Client: How can a small protein grip a surface where exposed aromatic rings lie among charged side chains? The rings invite nonpolar cover, yet burying a charge without a partner is costly.

Consultant: That is the problem posed by the heme response regulator HssR from Acetivibrio thermocellus, whose site combines a helix face with a strand edge. All structures and binding effects here are computed, not measured, and may be mistaken.

Client: The target sequence is: MARLRAISRRKGEVINDNLLSYGDINLNISNYDLSCKDAAVTLTQKEFEILNYFMQRPRNIVSKDDLITKLWGFDSDVEYNNIEVYISFIRKKLTFINSSVKITTIRRAGYKLEE

The starting minibinder is: QRRRVTTFEFRDKDGKPAALLLMQRLPDGRVQKVVETVDDKKKTAIVPDMSEAEKLAIADALAKSLGLPPAKFEPPQ

This is the structural model for those sequences.
Amino acid sequence: MARLRAISRRKGEVINDNLLSYGDINLNISNYDLSCKDAAVTLTQKEFEILNYFMQRPRNIVSKDDLITKLWGFDSDVEYNNIEVYISFIRKKLTFINSSVKITTIRRAGYKLEE
Amino acid sequence: QRRRVTTFEFRDKDGKPAALLLMQRLPDGRVQKVVETVDDKKKTAIVPDMSEAEKLAIADALAKSLGLPPAKFEPPQ
């Protein structure tokens, strides 16, 4: 869903297959730059992996178990403790670049990327 | 044109993220500096423009004041 806009500009234009968009943010998958029209910030590898996962399924609830299984592998108890902190840092970076996109906590279920 | 945000991420000795330092240049040339910890304490300051070496020195001083190892920077591959 977040990538459909890039396909429509192929002829006569520079094709940007490295840019993922949702709402007012763009995520460059080659260099991990997260931007909106006012600012840009670079994500760490883990922050990138988490936000990229959300941006491929916007408005869907993503559980902590889903994130751990997809991004760290099965049964990583240490990563359970870290996910809330990674989410917190992603939230701070989104706010700092003045994005209206947010990660919302859904009690007992997980997180959701939305506007 | 688009403002660029410099970030430093601080991790505790177990490798868990502990704090985030963000710095950006404002249109008037000054720098907005924001420190956020994992307990949501946030401190914001506006300071004169600075070099990249000065930014690193601020990050190192912040690590010491928080009792944390020096900041990690993980650029994209």

What does E36I, in the binder's third strand, do?

Consultant: It is predicted to impair binding. E36 forms a salt bridge with target K92, which isoleucine cannot keep. That loss may matter, but the design has no reliable pose to confirm it. The starting design remains the current lead.

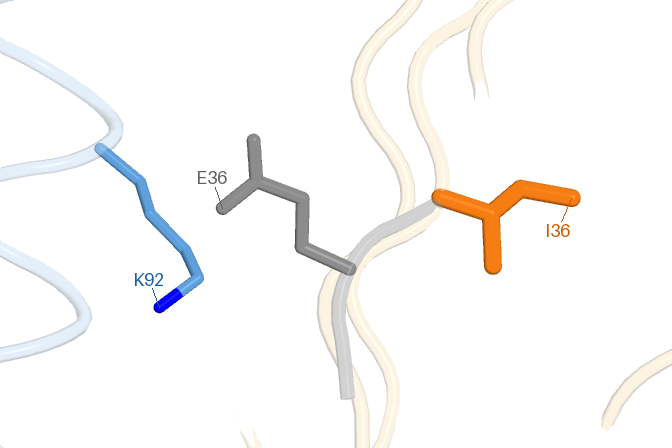
E36I overlaid on the earlier pose near target K92, with the old side chain gray, the new one orange and target residues blue. The close-ups each come from a single predicted structure, whose polar contacts are dashed; the text counts only contacts that most of the models share.

Client: What about V5Y with D40E?

Consultant: The pair is predicted to bind worse. Binder V5, in the opening loop, makes a backbone hydrogen bond with target A40 and nestles against V41 and F96, while binder D40 pairs with target K92. Tyrosine may be too bulky, or the longer acid misplaced; the pose is too uncertain to say.

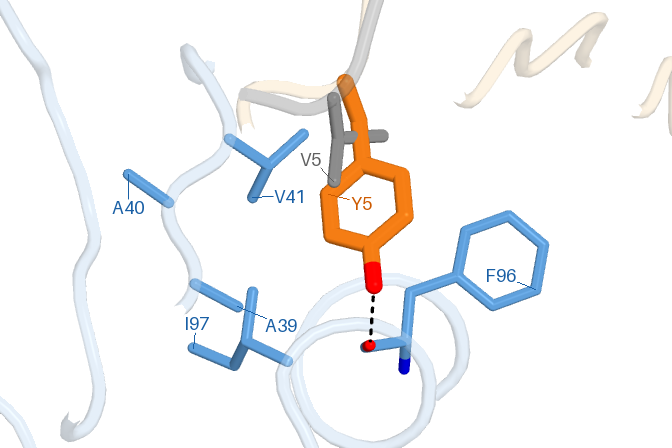
V5Y beside target A40, V41 and F96.

Client: And V34I with D40W, in the third and fourth strands?

Consultant: Predicted binding is about the same, so neither is kept. Isoleucine touches target F96 as valine does. Tryptophan trades the salt bridge to target K92 for contact with S88, and binder L20 leaves target K93. That salt bridge looks dispensable, though gains and losses could be cancelling.

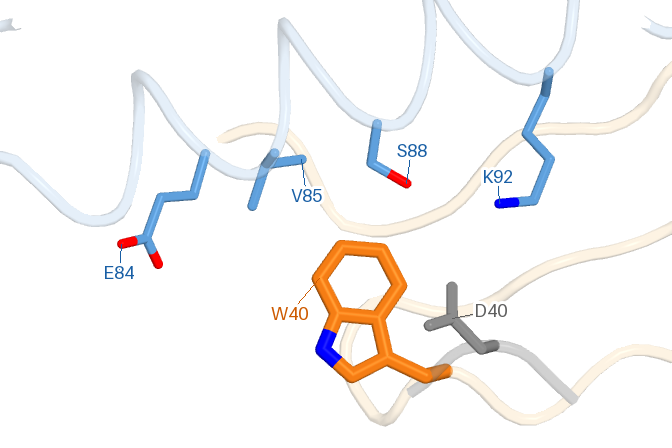
D40W near target S88 and K92.

Client: How does E9T fare in the first strand?

Consultant: It is a poorer predicted binder. E9 lies against target T44 and F89, close to the like charge of E47. Threonine removes that repulsion but also shortens the side chain. Reach may count for more, although no dependable pose emerges to check.

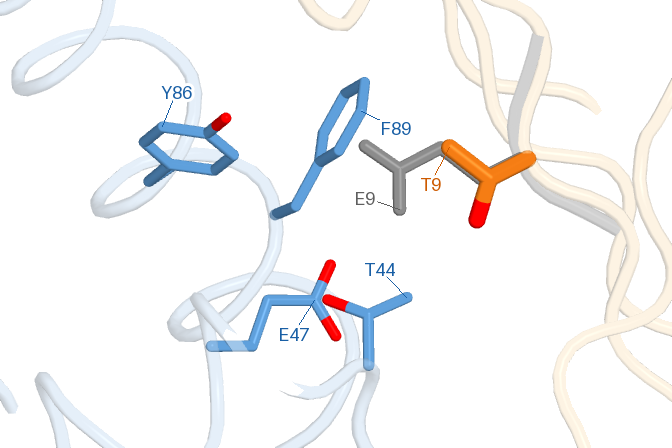
E9T overlaid on the earlier pose near target T44, E47 and F89.

Client: What happens with the loop changes R3P and P17L?

Consultant: Together they are predicted to diminish binding. Binder R3 makes backbone hydrogen bonds with target D38 and A40, and proline has no amide hydrogen to donate. Binder P17 rests on target V85, Y86 and F89, and leucine would loosen its loop. Either could be responsible, since the new pose is unresolved.

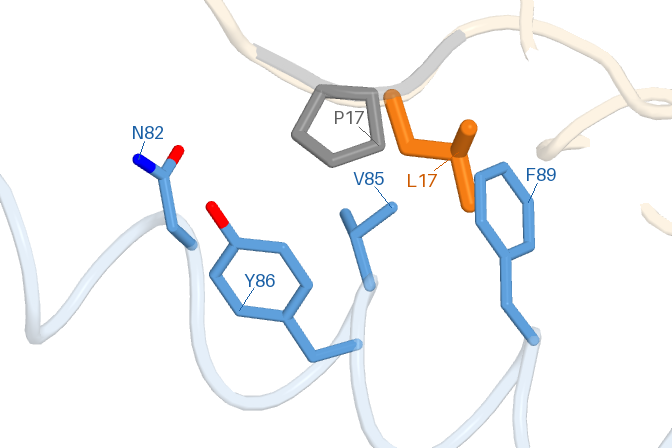
P17L overlaid on the earlier pose near target V85, Y86 and F89.

Client: What of K16N, in that same loop?

Consultant: This change is predicted to improve binding, and the design becomes the current lead. Lysine only leans on target N82, whereas asparagine keeps the contact and adds a hydrogen bond. A short amide, able to donate and accept, plausibly suits another amide. Smaller contacts shift elsewhere, with binder Q32 leaving target F96.

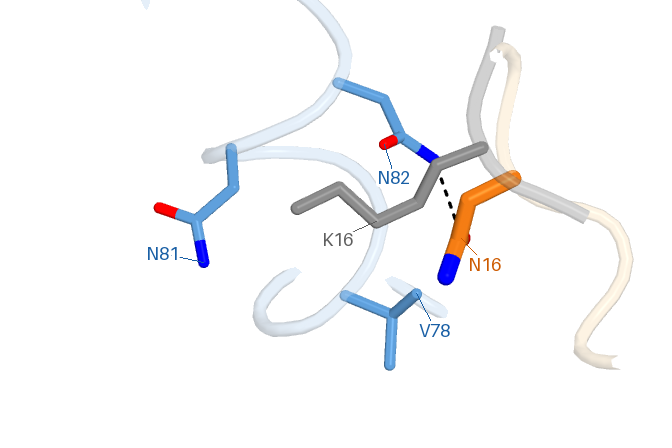
K16N near target N81 and N82.

Client: Suppose that design takes E9R and P17V.

Consultant: It is predicted to bind far worse. In the current lead, binder E9 also forms a salt bridge with target K93, which arginine would turn into repulsion. Valine removes the proline ring lying on target N82, V85 and Y86. Both explanations are tentative without a trustworthy pose.

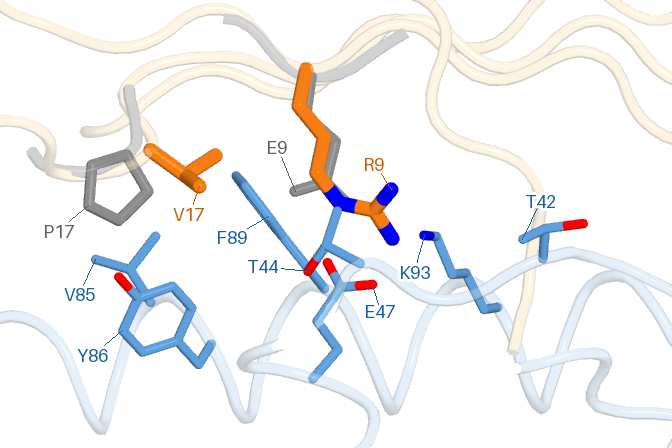
E9R and P17V overlaid on the earlier pose near target V85, Y86, F89 and K93.

Client: And E36I paired with P76E, near the binder's C-terminus?

Consultant: That combination is predicted to impair binding. Binder E36 hydrogen bonds to target S88 and pairs with K92; isoleucine merely rests against K92. Binder T7 also loses target K93. Position 76 has no stable contact before or after, so the lost polar bonds are the more visible cost.

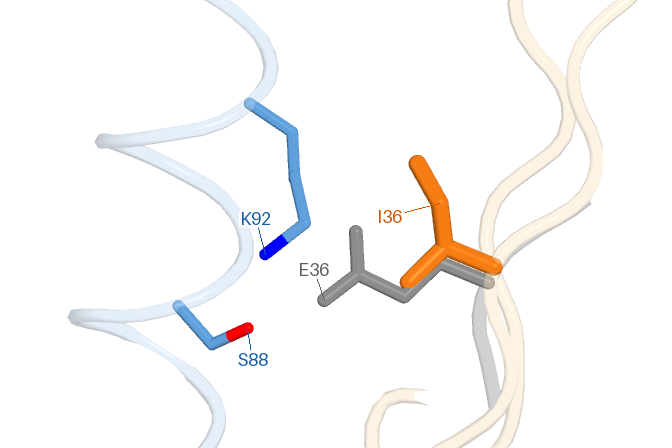
E36I beside target S88 and K92.

Client: What do T7S and D14N do?

Consultant: They are predicted to boost binding and both join the current lead. In the first strand, T7 presses on target K93, while the smaller serine only grazes V41, T42 and K93. Loop position 14 makes no lasting contact either way. Binder L22 now reaches target K93 and binder Q32 regains F96, perhaps through closer seating, but neither change can be credited alone.

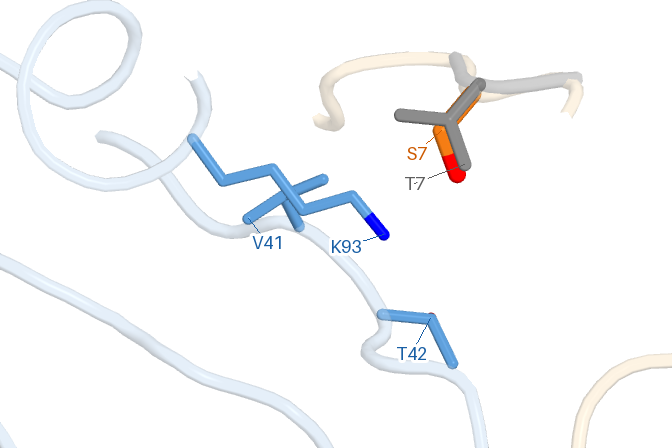
T7S near target V41, T42 and K93.

Client: How about E9D with P17Q?

Consultant: The result is a poorer predicted binder. Aspartate pairs with target K93 but loses glutamate's hydrogen bond to T44 and its contact with F89. Glutamine hydrogen bonds to target T44 and E47 while abandoning N82 and V85. The new bonds apparently fail to repay the lost packing, or the lost rigidity of proline.

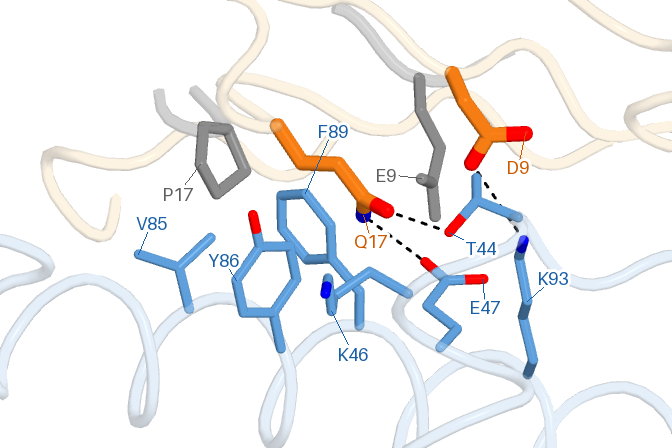
E9D and P17Q near target T44, E47, Y86 and F89.

Client: What follows from Q24R, E36I and I46E together?

Consultant: They are predicted to diminish binding sharply. In the second strand, R24 keeps glutamine's contact with target F96 and adds a hydrogen bond to its backbone. I36 again forfeits the polar bonds to target S88 and K92. Binder position 46 stays off the interface, so the acid might disturb the binder's own fourth strand. The contacts do not explain so large a drop.

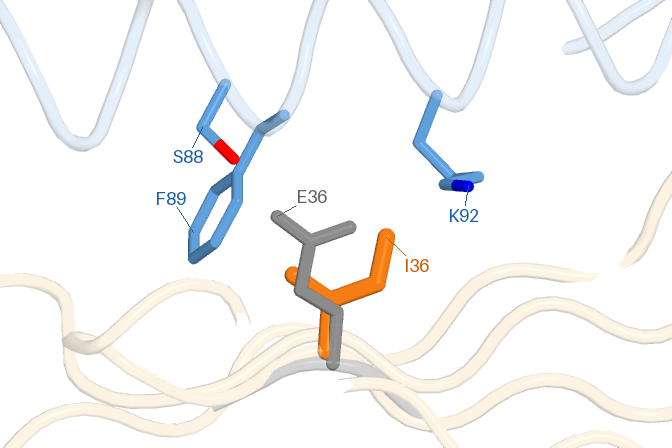
E36I near target S88, F89 and K92.

Client: And R11H with L22I, in the first and second strands?

Consultant: This design is predicted to bind better and takes over as the current lead. Histidine, like arginine, just brushes target Y86, and isoleucine meets the same K92, K93 and F96 as leucine. Binder S7 gains a hydrogen bond to target K93, while binder E9 loses its bond to T44. Isoleucine's preference for strands may help, but the contacts reveal no clear cause.

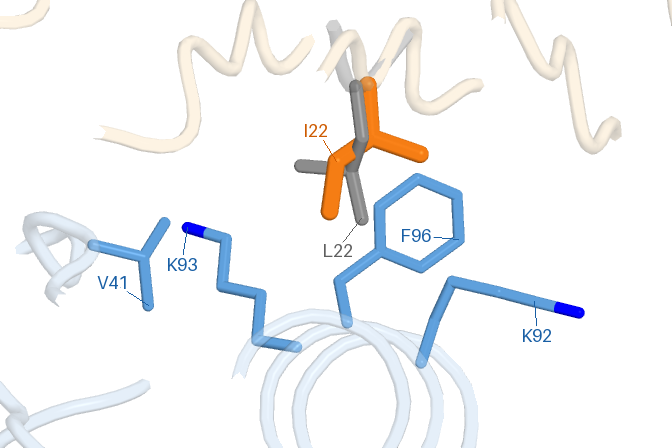
L22I beside target K92, K93 and F96.

Client: What about V5L, S7I and A19V?

Consultant: The design is a much poorer predicted binder. L5 still touches target V41 and F96 but lacks the backbone hydrogen bond to A40. I7 exchanges serine's bond to target K93 for contact with V41. Position 19 only skims target F89 either way, and binder N16 and P17 lose their packing against N82. Extra bulk may push the binder out of alignment.

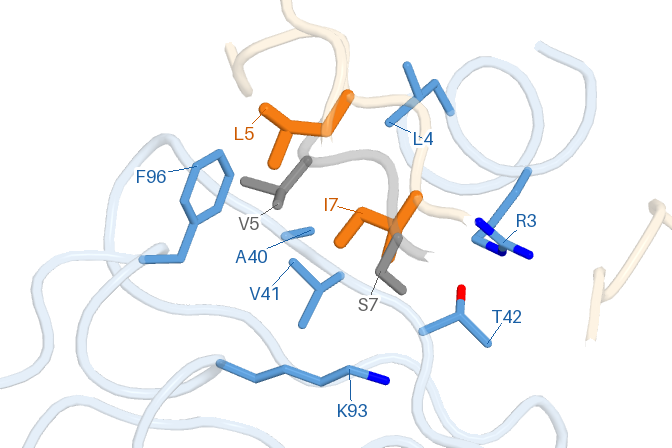
V5L and S7I near target A40, V41, K93 and F96.

Client: How do R4H, L20F and E36R fare?

Consultant: They are predicted to impair binding severely. Histidine would probably lose binder R4's salt bridge to target D33. Phenylalanine could crowd the spot where L20 meets target F89 and K92, and R36 brings a positive charge toward K92. These remain suspicions, as the design finds no convincing pose.

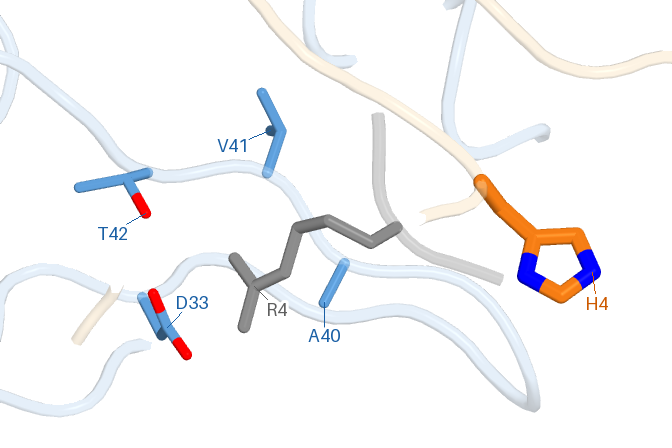
R4H overlaid on the earlier pose near target D33 and A40.

Client: And Q24R and E36I with A61R, in the binder's helix?

Consultant: This set is predicted to improve binding, giving a new current lead. R24 stays on target F96 and hydrogen bonds to N98 and the backbone of T95, using arginine's long reach. I36 lies against target K92, presumably along its nonpolar stem, in place of glutamate's polar bonds. R61 has no persistent contact, while binder R3 gains a salt bridge to target D38.

Q24R and E36I also appear in the much poorer design with I46E, but both the third change and the background differ, so no single cause is isolated. Position 36 evidently can do without its acid in some settings.

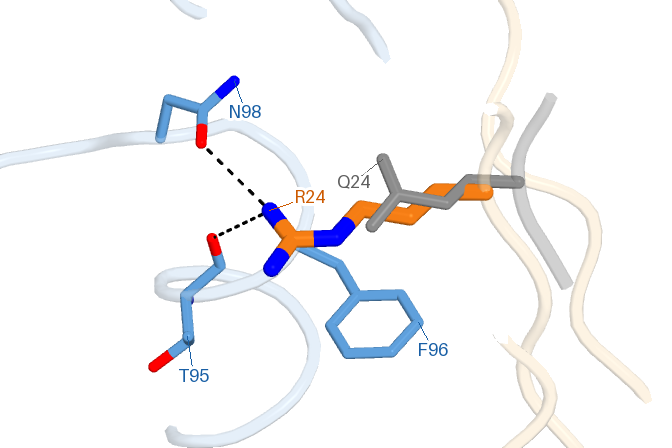
Q24R beside target T95, F96 and N98.

Client: What does T6N do in the first strand?

Consultant: It is predicted to diminish binding. Neither residue holds a contact with the target, yet binder R3 loses its salt bridge to target D38. Asparagine favors strands less than threonine does, so the effect may travel through the binder's backbone.

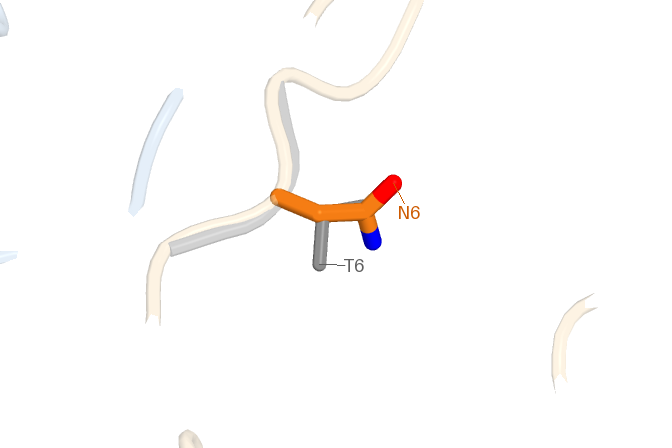
T6N, with no target residue close enough to be drawn.

Client: Which design comes out best overall?

Consultant: The one carrying T7S, R11H, D14N, K16N, L22I, Q24R, E36I and A61R. It is predicted to bind far better than the start, with a confidently modelled interface.

Its sequence is: QRRRVTSFEFHDKNGNPAALLIMRRLPDGRVQKVVITVDDKKKTAIVPDMSEAEKLAIADRLAKSLGLPPAKFEPPQ

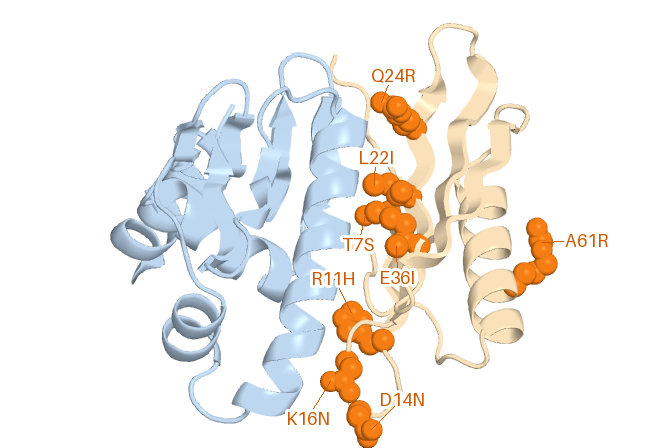
The final complex, with the target pale blue, the binder pale orange and side chains that differ from the start as orange spheres.

Client: So what does this target want from a binder?

Consultant: Along the strand edge, the predictions favor backbone pairing from binder R3 and V5 to target D38 and A40, with arginines at 3 and 4 meeting target D38 and D33. On the helix face, they favor modest nonpolar side chains: binder V5, I22 and V34 around target F96, L20 against F89 and K92, and P17 over V85 and Y86.

The preferred polar partners are glutamate at binder 9, reaching target F89 and K93, asparagine at 16 for N82, and, in the best design, arginine at 24 for T95 and N98. A small serine suits binder 7, while isoleucine at 36 depends on context.

The predictions discourage shortening or reversing the acid at binder 9, and asparagine at 6. They also lean against extra bulk at 5, 7 and 20, proline at 3, replacing P17, and a positive charge at 36 facing target K92, though those warnings come only from designs with several changes at once.